# Fitting a minibinder to a halobacterial acetyltransferase

This site on a GNAT family acetyltransferase from Halobacteria sets nonpolar side chains beside acidic and basic ones. A binder has to cover the greasy surface while leaving the nearby charges with either water or a suitable partner.

Target sequence: MEITLASTGQVDDVTELWIELARGQRSHGSHILPEENRSTARDAVLRHTVADELAVAVVDRTVVGFVMFTVETGEYRQDRTRGLIRNIYVRPDDRNEGIGTALLEAAESELADRDADCVTLEAMADNDAARRFYRRHGYEPHRVAFEKSTESDTL

Starting minibinder, 64 residues: SKFNPKRGIQLADYLYKDGKLSKKDNTEGKKVLRAMKRGENPVMTPSAEKIMKYYYQLLAARKQ

Modelled complex:
Amino acid sequence: MEITLASTGQVDDVTELWIELARGQRSHGSHILPEENRSTARDAVLRHTVADELAVAVVDRTVVGFVMFTVETGEYRQDRTRGLIRNIYVRPDDRNEGIGTALLEAAESELADRDADCVTLEAMADNDAARRFYRRHGYEPHRVAFEKSTESDTL
Amino acid sequence: SKFNPKRGIQLADYLYKDGKLSKKDNTEGKKVLRAMKRGENPVMTPSAEKIMKYYYQLLAARKQ
Repeated sequence: MEITLASTGQVDDVTELWIELARGQRSHGSHILPEENRSTARDAVLRHTVADELAVAVVDRTVVGFVMFTVETGEYRQDRTRGLIRNIYVRPDDRNEGIGTALLEAAESELADRDADCVTLEAMADNDAARRFYRRHGYEPHRVAFEKSTESDTL
Repeated sequence: SKFNPKRGIQLADYLYKDGKLSKKDNTEGKKVLRAMKRGENPVMTPSAEKIMKYYYQLLAARKQ
């Protein structure tokens, strides 16, 4: 297993993994459509690749996982420089071999080298496995997002 | 902020395969970018400037 910053030759492979991630997130209530966002996702993957903000896990010349990250540059001044992990994914057949940990640590190391004072990420509220994984790695809840339907039930 | 010639070369190949950069601009522009990668100070050409424009536009469009 090797963890490296992605090359543009890997953009299409990473985009396929992004689509797999998005499909899995649907089972946790994500509103993000997977295939319908392929072009948008590919553009984001390319942008992060060129910016050195995307790392891949490679096993036997196959990309089996990725992490996409950036230093936050929001509109408001803050008392911290925040690193953001946008996505992290390992395909199911390659899970439980430490690949997720290696990707997370690589992103954290890159963000720390870029003067991030902390690292933030989001997980779907009912994705218990992801939440346990992040807790084991020292992440604690920081912000909670709430959602309410505006549709009326009709009988 | 600084142009990275290695990433510029990779981007050029990607844009060519994606139909957004001509074969001529890819070939000629990469010659200049390879020279920059070697630490040389080449004469900047329209083809190389086109690749660099894509590069900076892409970085400016990066979402946070």

All structures and binding outcomes here are computational estimates, and none has been measured. The binder meets the target through its helices 1 and 3. Each mutant is made from the running best, initially the starting design, and compared with it.

## The two contact helices

What does R7K/L58K/A61L do across the binder's helices 1 and 3?

Prediction: Affinity decreases in the model. Binder R7 originally forms a salt bridge with target D52, while binder L58 rests against target L46, R47 and V50. The mutant cannot be placed reliably. Charge on that largely nonpolar patch may be costly, but the mutations are not tested separately.

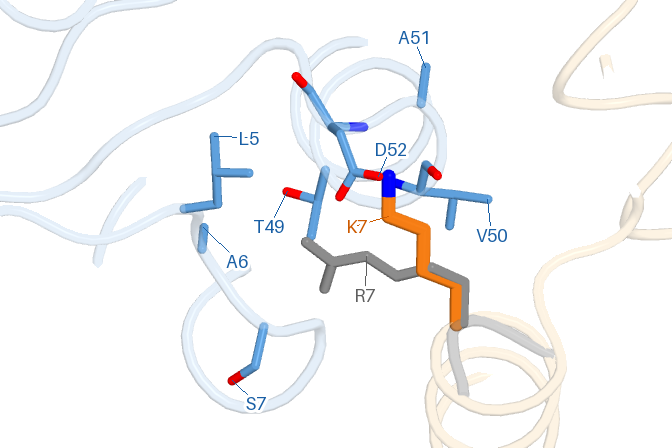
R7K overlaid on the earlier pose near target A6, V50 and D52, with the old side chain gray, the new one orange and target residues blue. Throughout, dashed lines are the polar contacts of just the one model drawn; a bond that most other predictions lack is treated as absent in the text.

How does L11K/Y14F/K63S fare?

Prediction: Predicted affinity decreases sharply, and the binding position becomes uncertain. Beforehand, binder L11 covers target L46 and V50, binder Y14 lies against target T8, V11 and L46, and binder K63 only grazes target R86. Burying a lysine in place of leucine is one plausible cause.

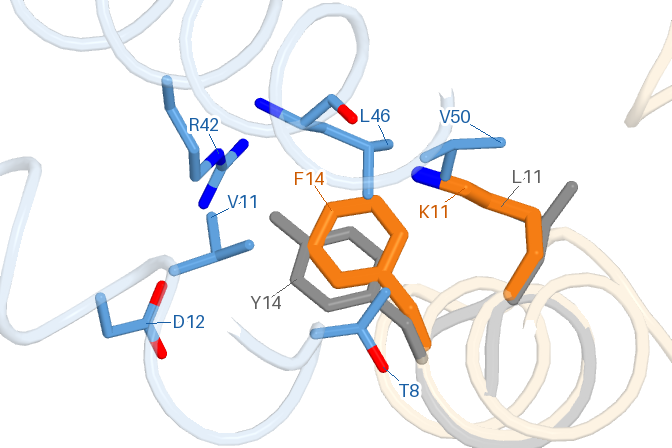
Y14F and L11K overlaid on the earlier pose near target T8, V11, L46 and V50.

What follows from R62G/Q64Y at the binder's C-terminus?

Prediction: There is a decrease in predicted affinity, with no dependable pose. Glycine removes the side chain that leans on target A51 and pairs with target E53, and it may also loosen the helix. Binder Q64 has no stable contact to lose.

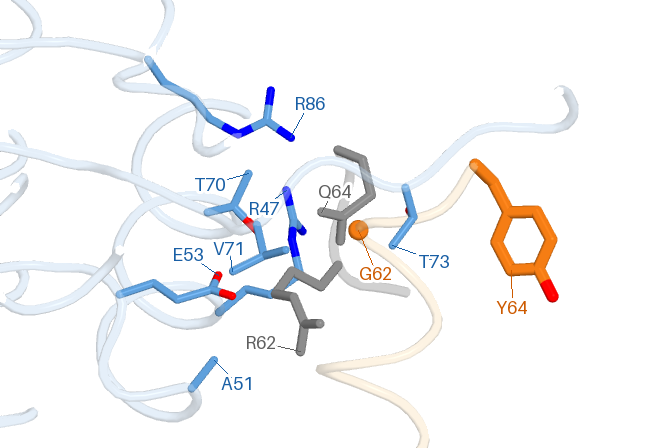
R62G and Q64Y near target A51, E53 and R86.

What happens with Q10M/L59V, one mutation in each contact helix?

Prediction: Predicted affinity decreases, leaving the docking unclear. Binder Q10 sits against target S7 and T8 and hydrogen-bonds to the latter's backbone, which a methionine side chain is poorly equipped to do. Valine may also fall short of target V50 and A51, which binder L59 reaches.

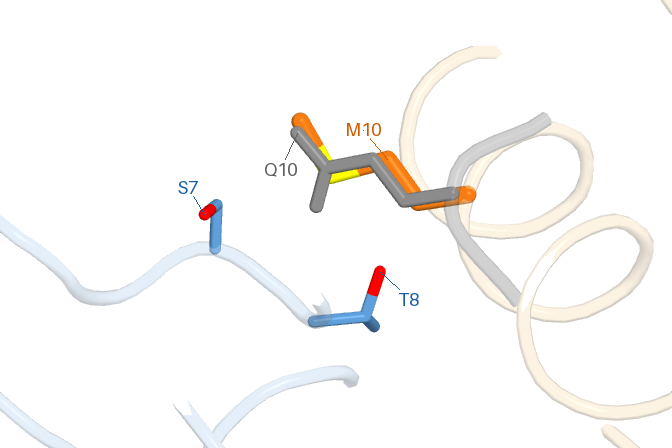
Q10M beside target S7 and T8.

## Helix 1 and the target's N-terminal segment

How does the design respond to Q10H/Y14S?

Prediction: A large decrease in predicted affinity results. Both original residues lie against target T8, and the tyrosine also covers target V11 and L46. No trustworthy pose emerges, but serine is probably too small and polar to replace that ring.

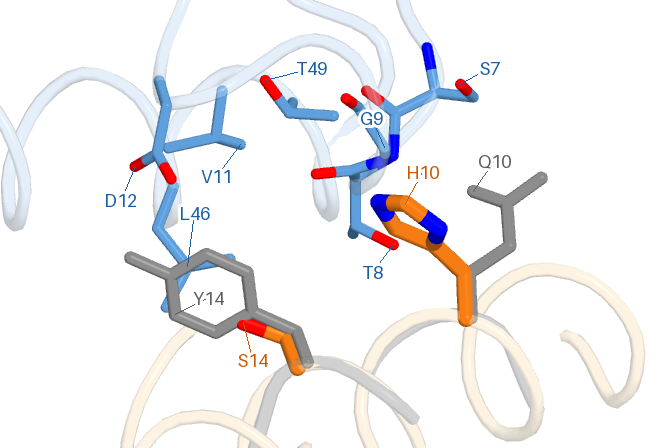
Y14S and Q10H overlaid on the earlier pose near target S7, T8, V11 and L46.

What does Y14F do alone?

Prediction: Predicted affinity increases, and this mutant becomes the running best. The ring keeps its contacts with target T8, V11 and L46 and adds target R42. Losing the hydroxyl may let it settle better on this mostly nonpolar surface. The earlier loss with L11K/Y14F/K63S therefore points to the other two mutations.

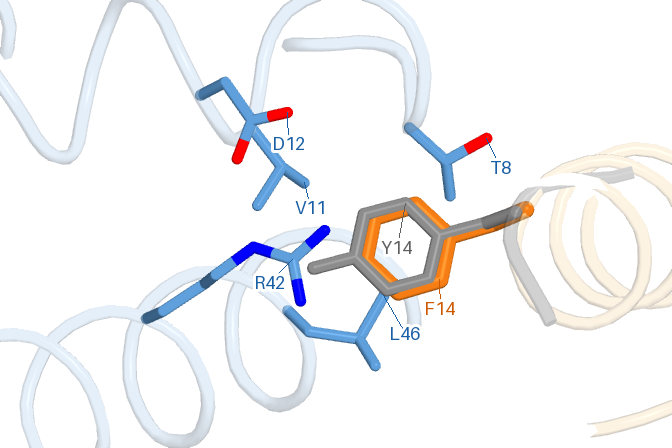
Y14F among target T8, V11, R42 and L46.

What comes of R7E/I9E in helix 1?

Prediction: Predicted affinity decreases greatly, with no settled pose. Binder R7 hydrogen-bonds to the backbone of target A6 and pairs with target D52, which glutamate would probably repel. Binder I9 makes no steady contact, so any effect there may be indirect.

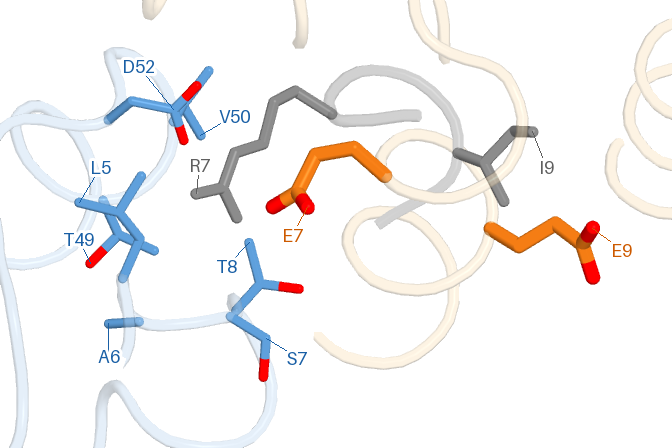
R7E and I9E near target A6, V50 and D52.

How does Q10F/F14L/L58V compare?

Prediction: The decrease in predicted affinity is large. The mutant gives up the glutamine that bonds to target T8, loses the ring over target V11, and shortens the side chain against target L46 and R47. Its own contacts are unresolved, and any of these losses could contribute.

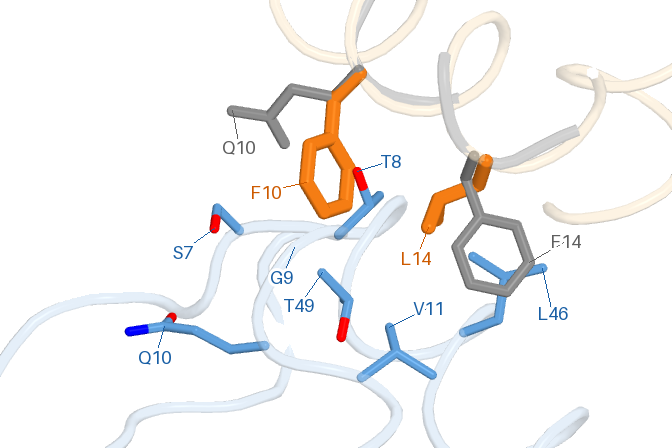
F14L and Q10F overlaid on the earlier pose near target S7, T8, V11 and L46.

## The polar rim and the nonpolar center

What is the effect of A61L/K63N near the end of helix 3?

Prediction: Predicted affinity is essentially unchanged, so the mutations are not kept. Before and after, binder position 61 merely brushes target R47 and position 63 brushes target T73, which may explain the indifference.

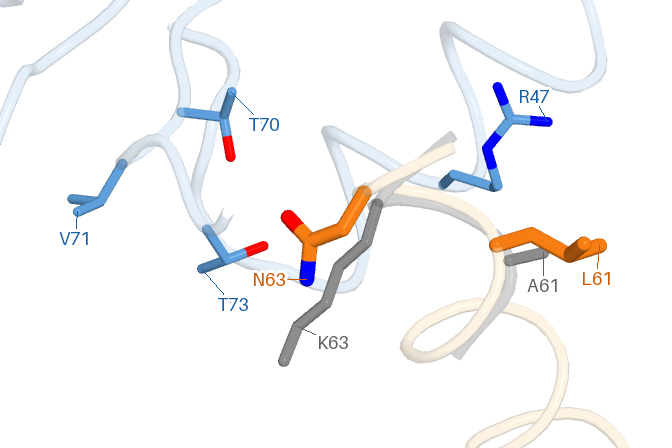
K63N and A61L near target R47 and T73.

What about R62N, between those positions?

Prediction: Predicted affinity holds about level, and the running best stays. Asparagine trades the salt bridge with target E53 for hydrogen bonds to target H48 and E53. Elsewhere, the backbone of binder K63 bonds to target T73, while binder R7 loses contact with target V50. The gains and losses seem to cancel.

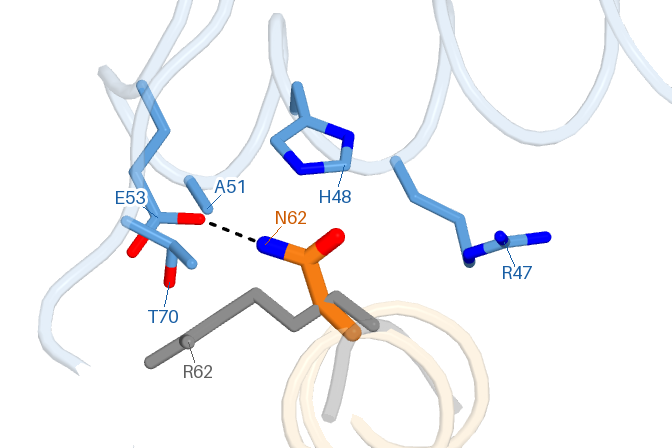
R62N beside target R47, H48, A51 and E53.

Where does F14S/A61Y leave the design?

Prediction: Predicted affinity decreases steeply, and the placement is unreliable. Serine removes the ring spanning target T8, V11, R42 and L46. That is the likelier cause, though a bulky tyrosine near target R47 could contribute.

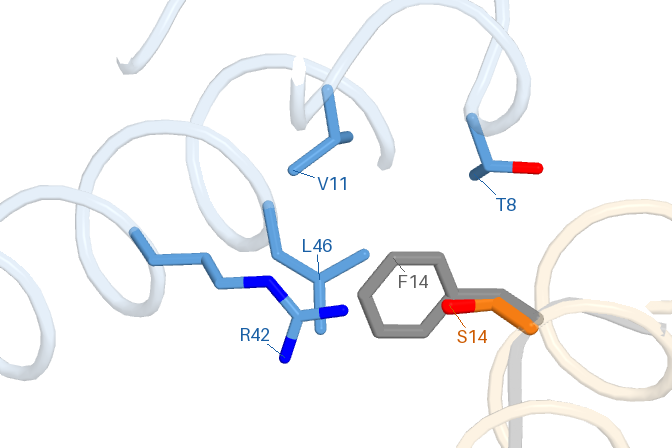
F14S overlaid on the earlier pose near target T8, V11, R42 and L46.

What does F14T/A61D do at the same positions?

Prediction: It brings a large decrease in predicted affinity, without a clear pose. Threonine probably cannot cover target V11 and L46 as phenylalanine does. Any attraction between the new aspartate and target R47 appears insufficient to compensate.

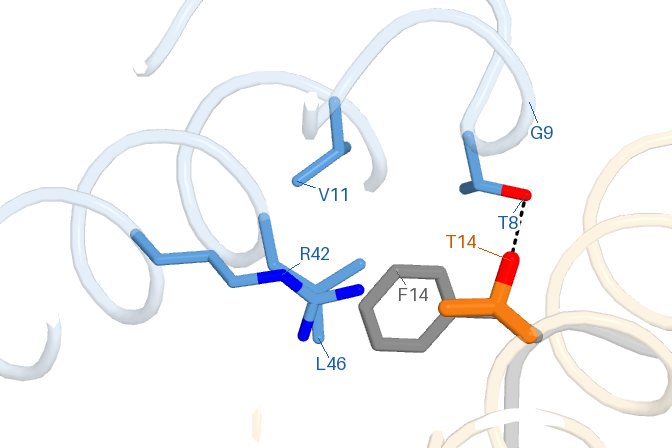
F14T near target T8, V11, R42 and L46.

How does R7K/L58M fare?

Prediction: Predicted affinity increases, and both mutations carry forward. Binder K7 keeps arginine's contacts with target A6, V50 and D52 and adds a hydrogen bond to the backbone of target T49. Binder M58, like leucine, lies against target L46 and R47. Either could supply the gain, and the result suggests that R7K was not the main fault in R7K/L58K/A61L.

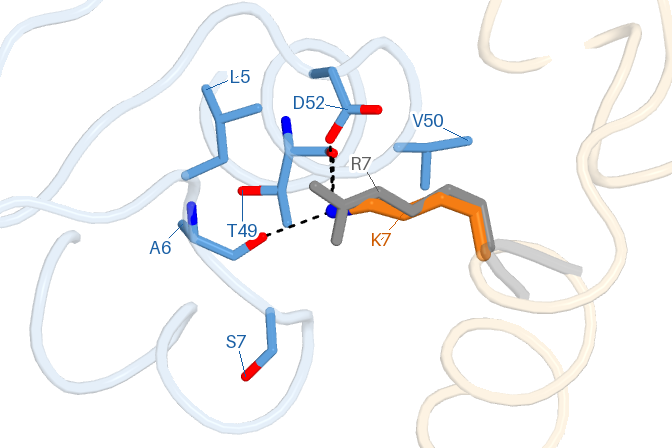
R7K beside target A6, T49, V50 and D52.

What happens with R62D in helix 3?

Prediction: Predicted affinity decreases. Arginine's contacts with target R47 and A51 and its salt bridge to target E53 disappear. Aspartate instead puts a negative charge close to that glutamate, so repulsion is a likely cause.

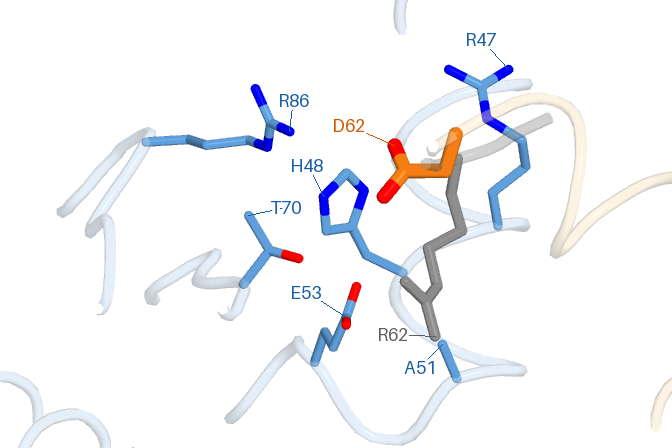
R62D near target R47, A51 and E53.

What does L11F do in helix 1?

Prediction: Predicted affinity decreases sharply. Binder L11 fits against target L46, whereas the mutant has no convincing pose. Both side chains are nonpolar, so the ring's size or shape is probably the obstacle.

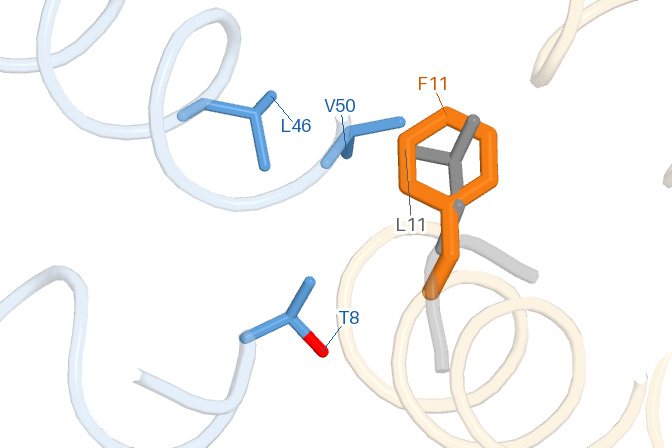
L11F near target T8, L46 and V50.

## Helix 3 and the neighboring target strands

What results from A61L/R62N?

Prediction: An increase in predicted affinity makes this the running best. Binder L61 now rests firmly on target R47. Binder N62 hydrogen-bonds to target R47 and E53, touches target H48, and bonds through its backbone to target R86. Binder K63 takes over the salt bridge with target E53.

Both mutations appeared earlier in neutral mutants. They may cooperate, although the running best has also changed since then.

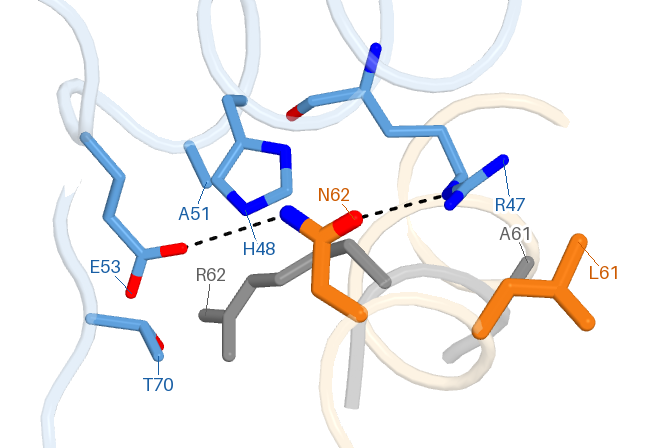
R62N and A61L beside target R47, H48 and E53.

How does D18E/Y54P/L59K compare?

Prediction: Predicted affinity increases, and all three mutations are kept. Their own contacts do not explain why: binder position 18, in helix 1, still pairs with target R42, position 59 still meets target A51, and position 54 has no steady contact.

A small shift in fit may be responsible. Binder M58 now reaches target V50, binder K63 bonds to the backbone of target V71, and the backbone of binder Q64 bonds to target R86.

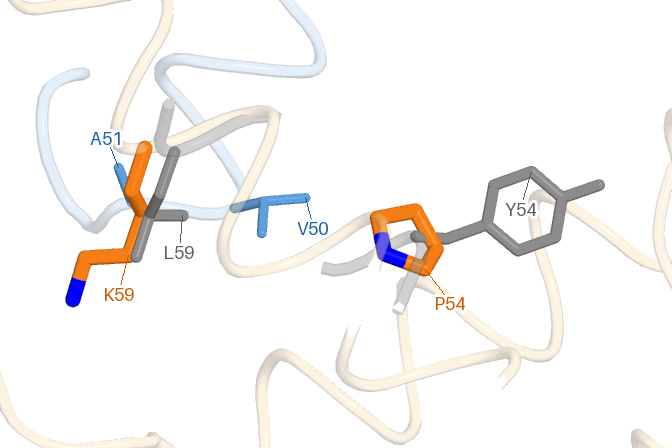
L59K and Y54P with target V50 and A51.

What is the effect of K59A/K63S in helix 3?

Prediction: Predicted affinity decreases greatly, and the pose is uncertain. Alanine may not reach target A51 as binder K59 does. Serine cannot reproduce the salt bridge from binder K63 to target E53 and probably misses the backbone of target V71. Either shortening could matter.

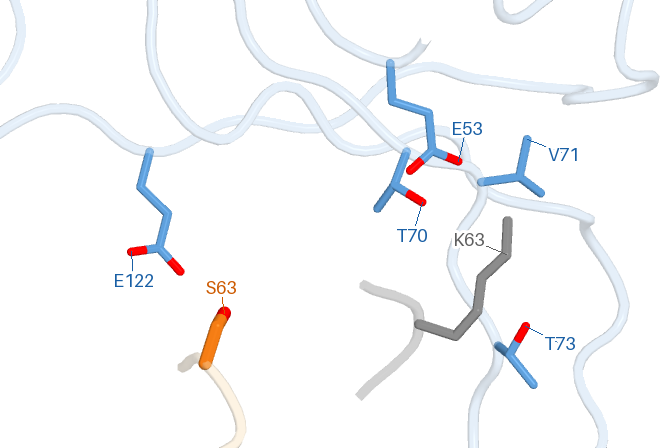
K63S overlaid on the earlier pose near target E53, V71 and T73.

## The whole interface

The best design overall carries R7K/Y14F/D18E/Y54P/L58M/L59K/A61L/R62N. Its interface is modelled with confidence, and its predicted affinity is far above that of the starting design.

Final sequence: SKFNPKKGIQLADFLYKEGKLSKKDNTEGKKVLRAMKRGENPVMTPSAEKIMKPYYQMKALNKQ

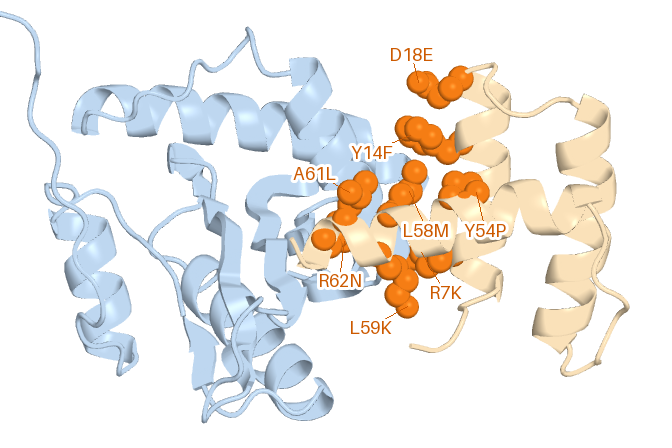
The final complex, with the target pale blue, the binder pale orange and side chains that differ from the start as orange spheres.

The predictions favor nonpolar cover over target V11, L46 and V50, supplied by binder L11, F14, Y55 and M58. The clearest evidence comes from single mutations, which favor phenylalanine over tyrosine at 14 and leucine over phenylalanine at 11.

Around that center, they favor complementary polar groups: binder K7 for target D52, binder Q10 for the backbone of target T8, an acid at binder 18 for target R42, and binder K63 for target E53. Binder L61 and N62 together suit the surface around target R47.

The predictions argue against acids at binder 7 or 62, lysine at 11 or 58, a bulky ring at 11, small polar residues at 14, and shortening 59 and 63 together. Most of these warnings rest on combined mutations, with only L11F and R62D tested alone.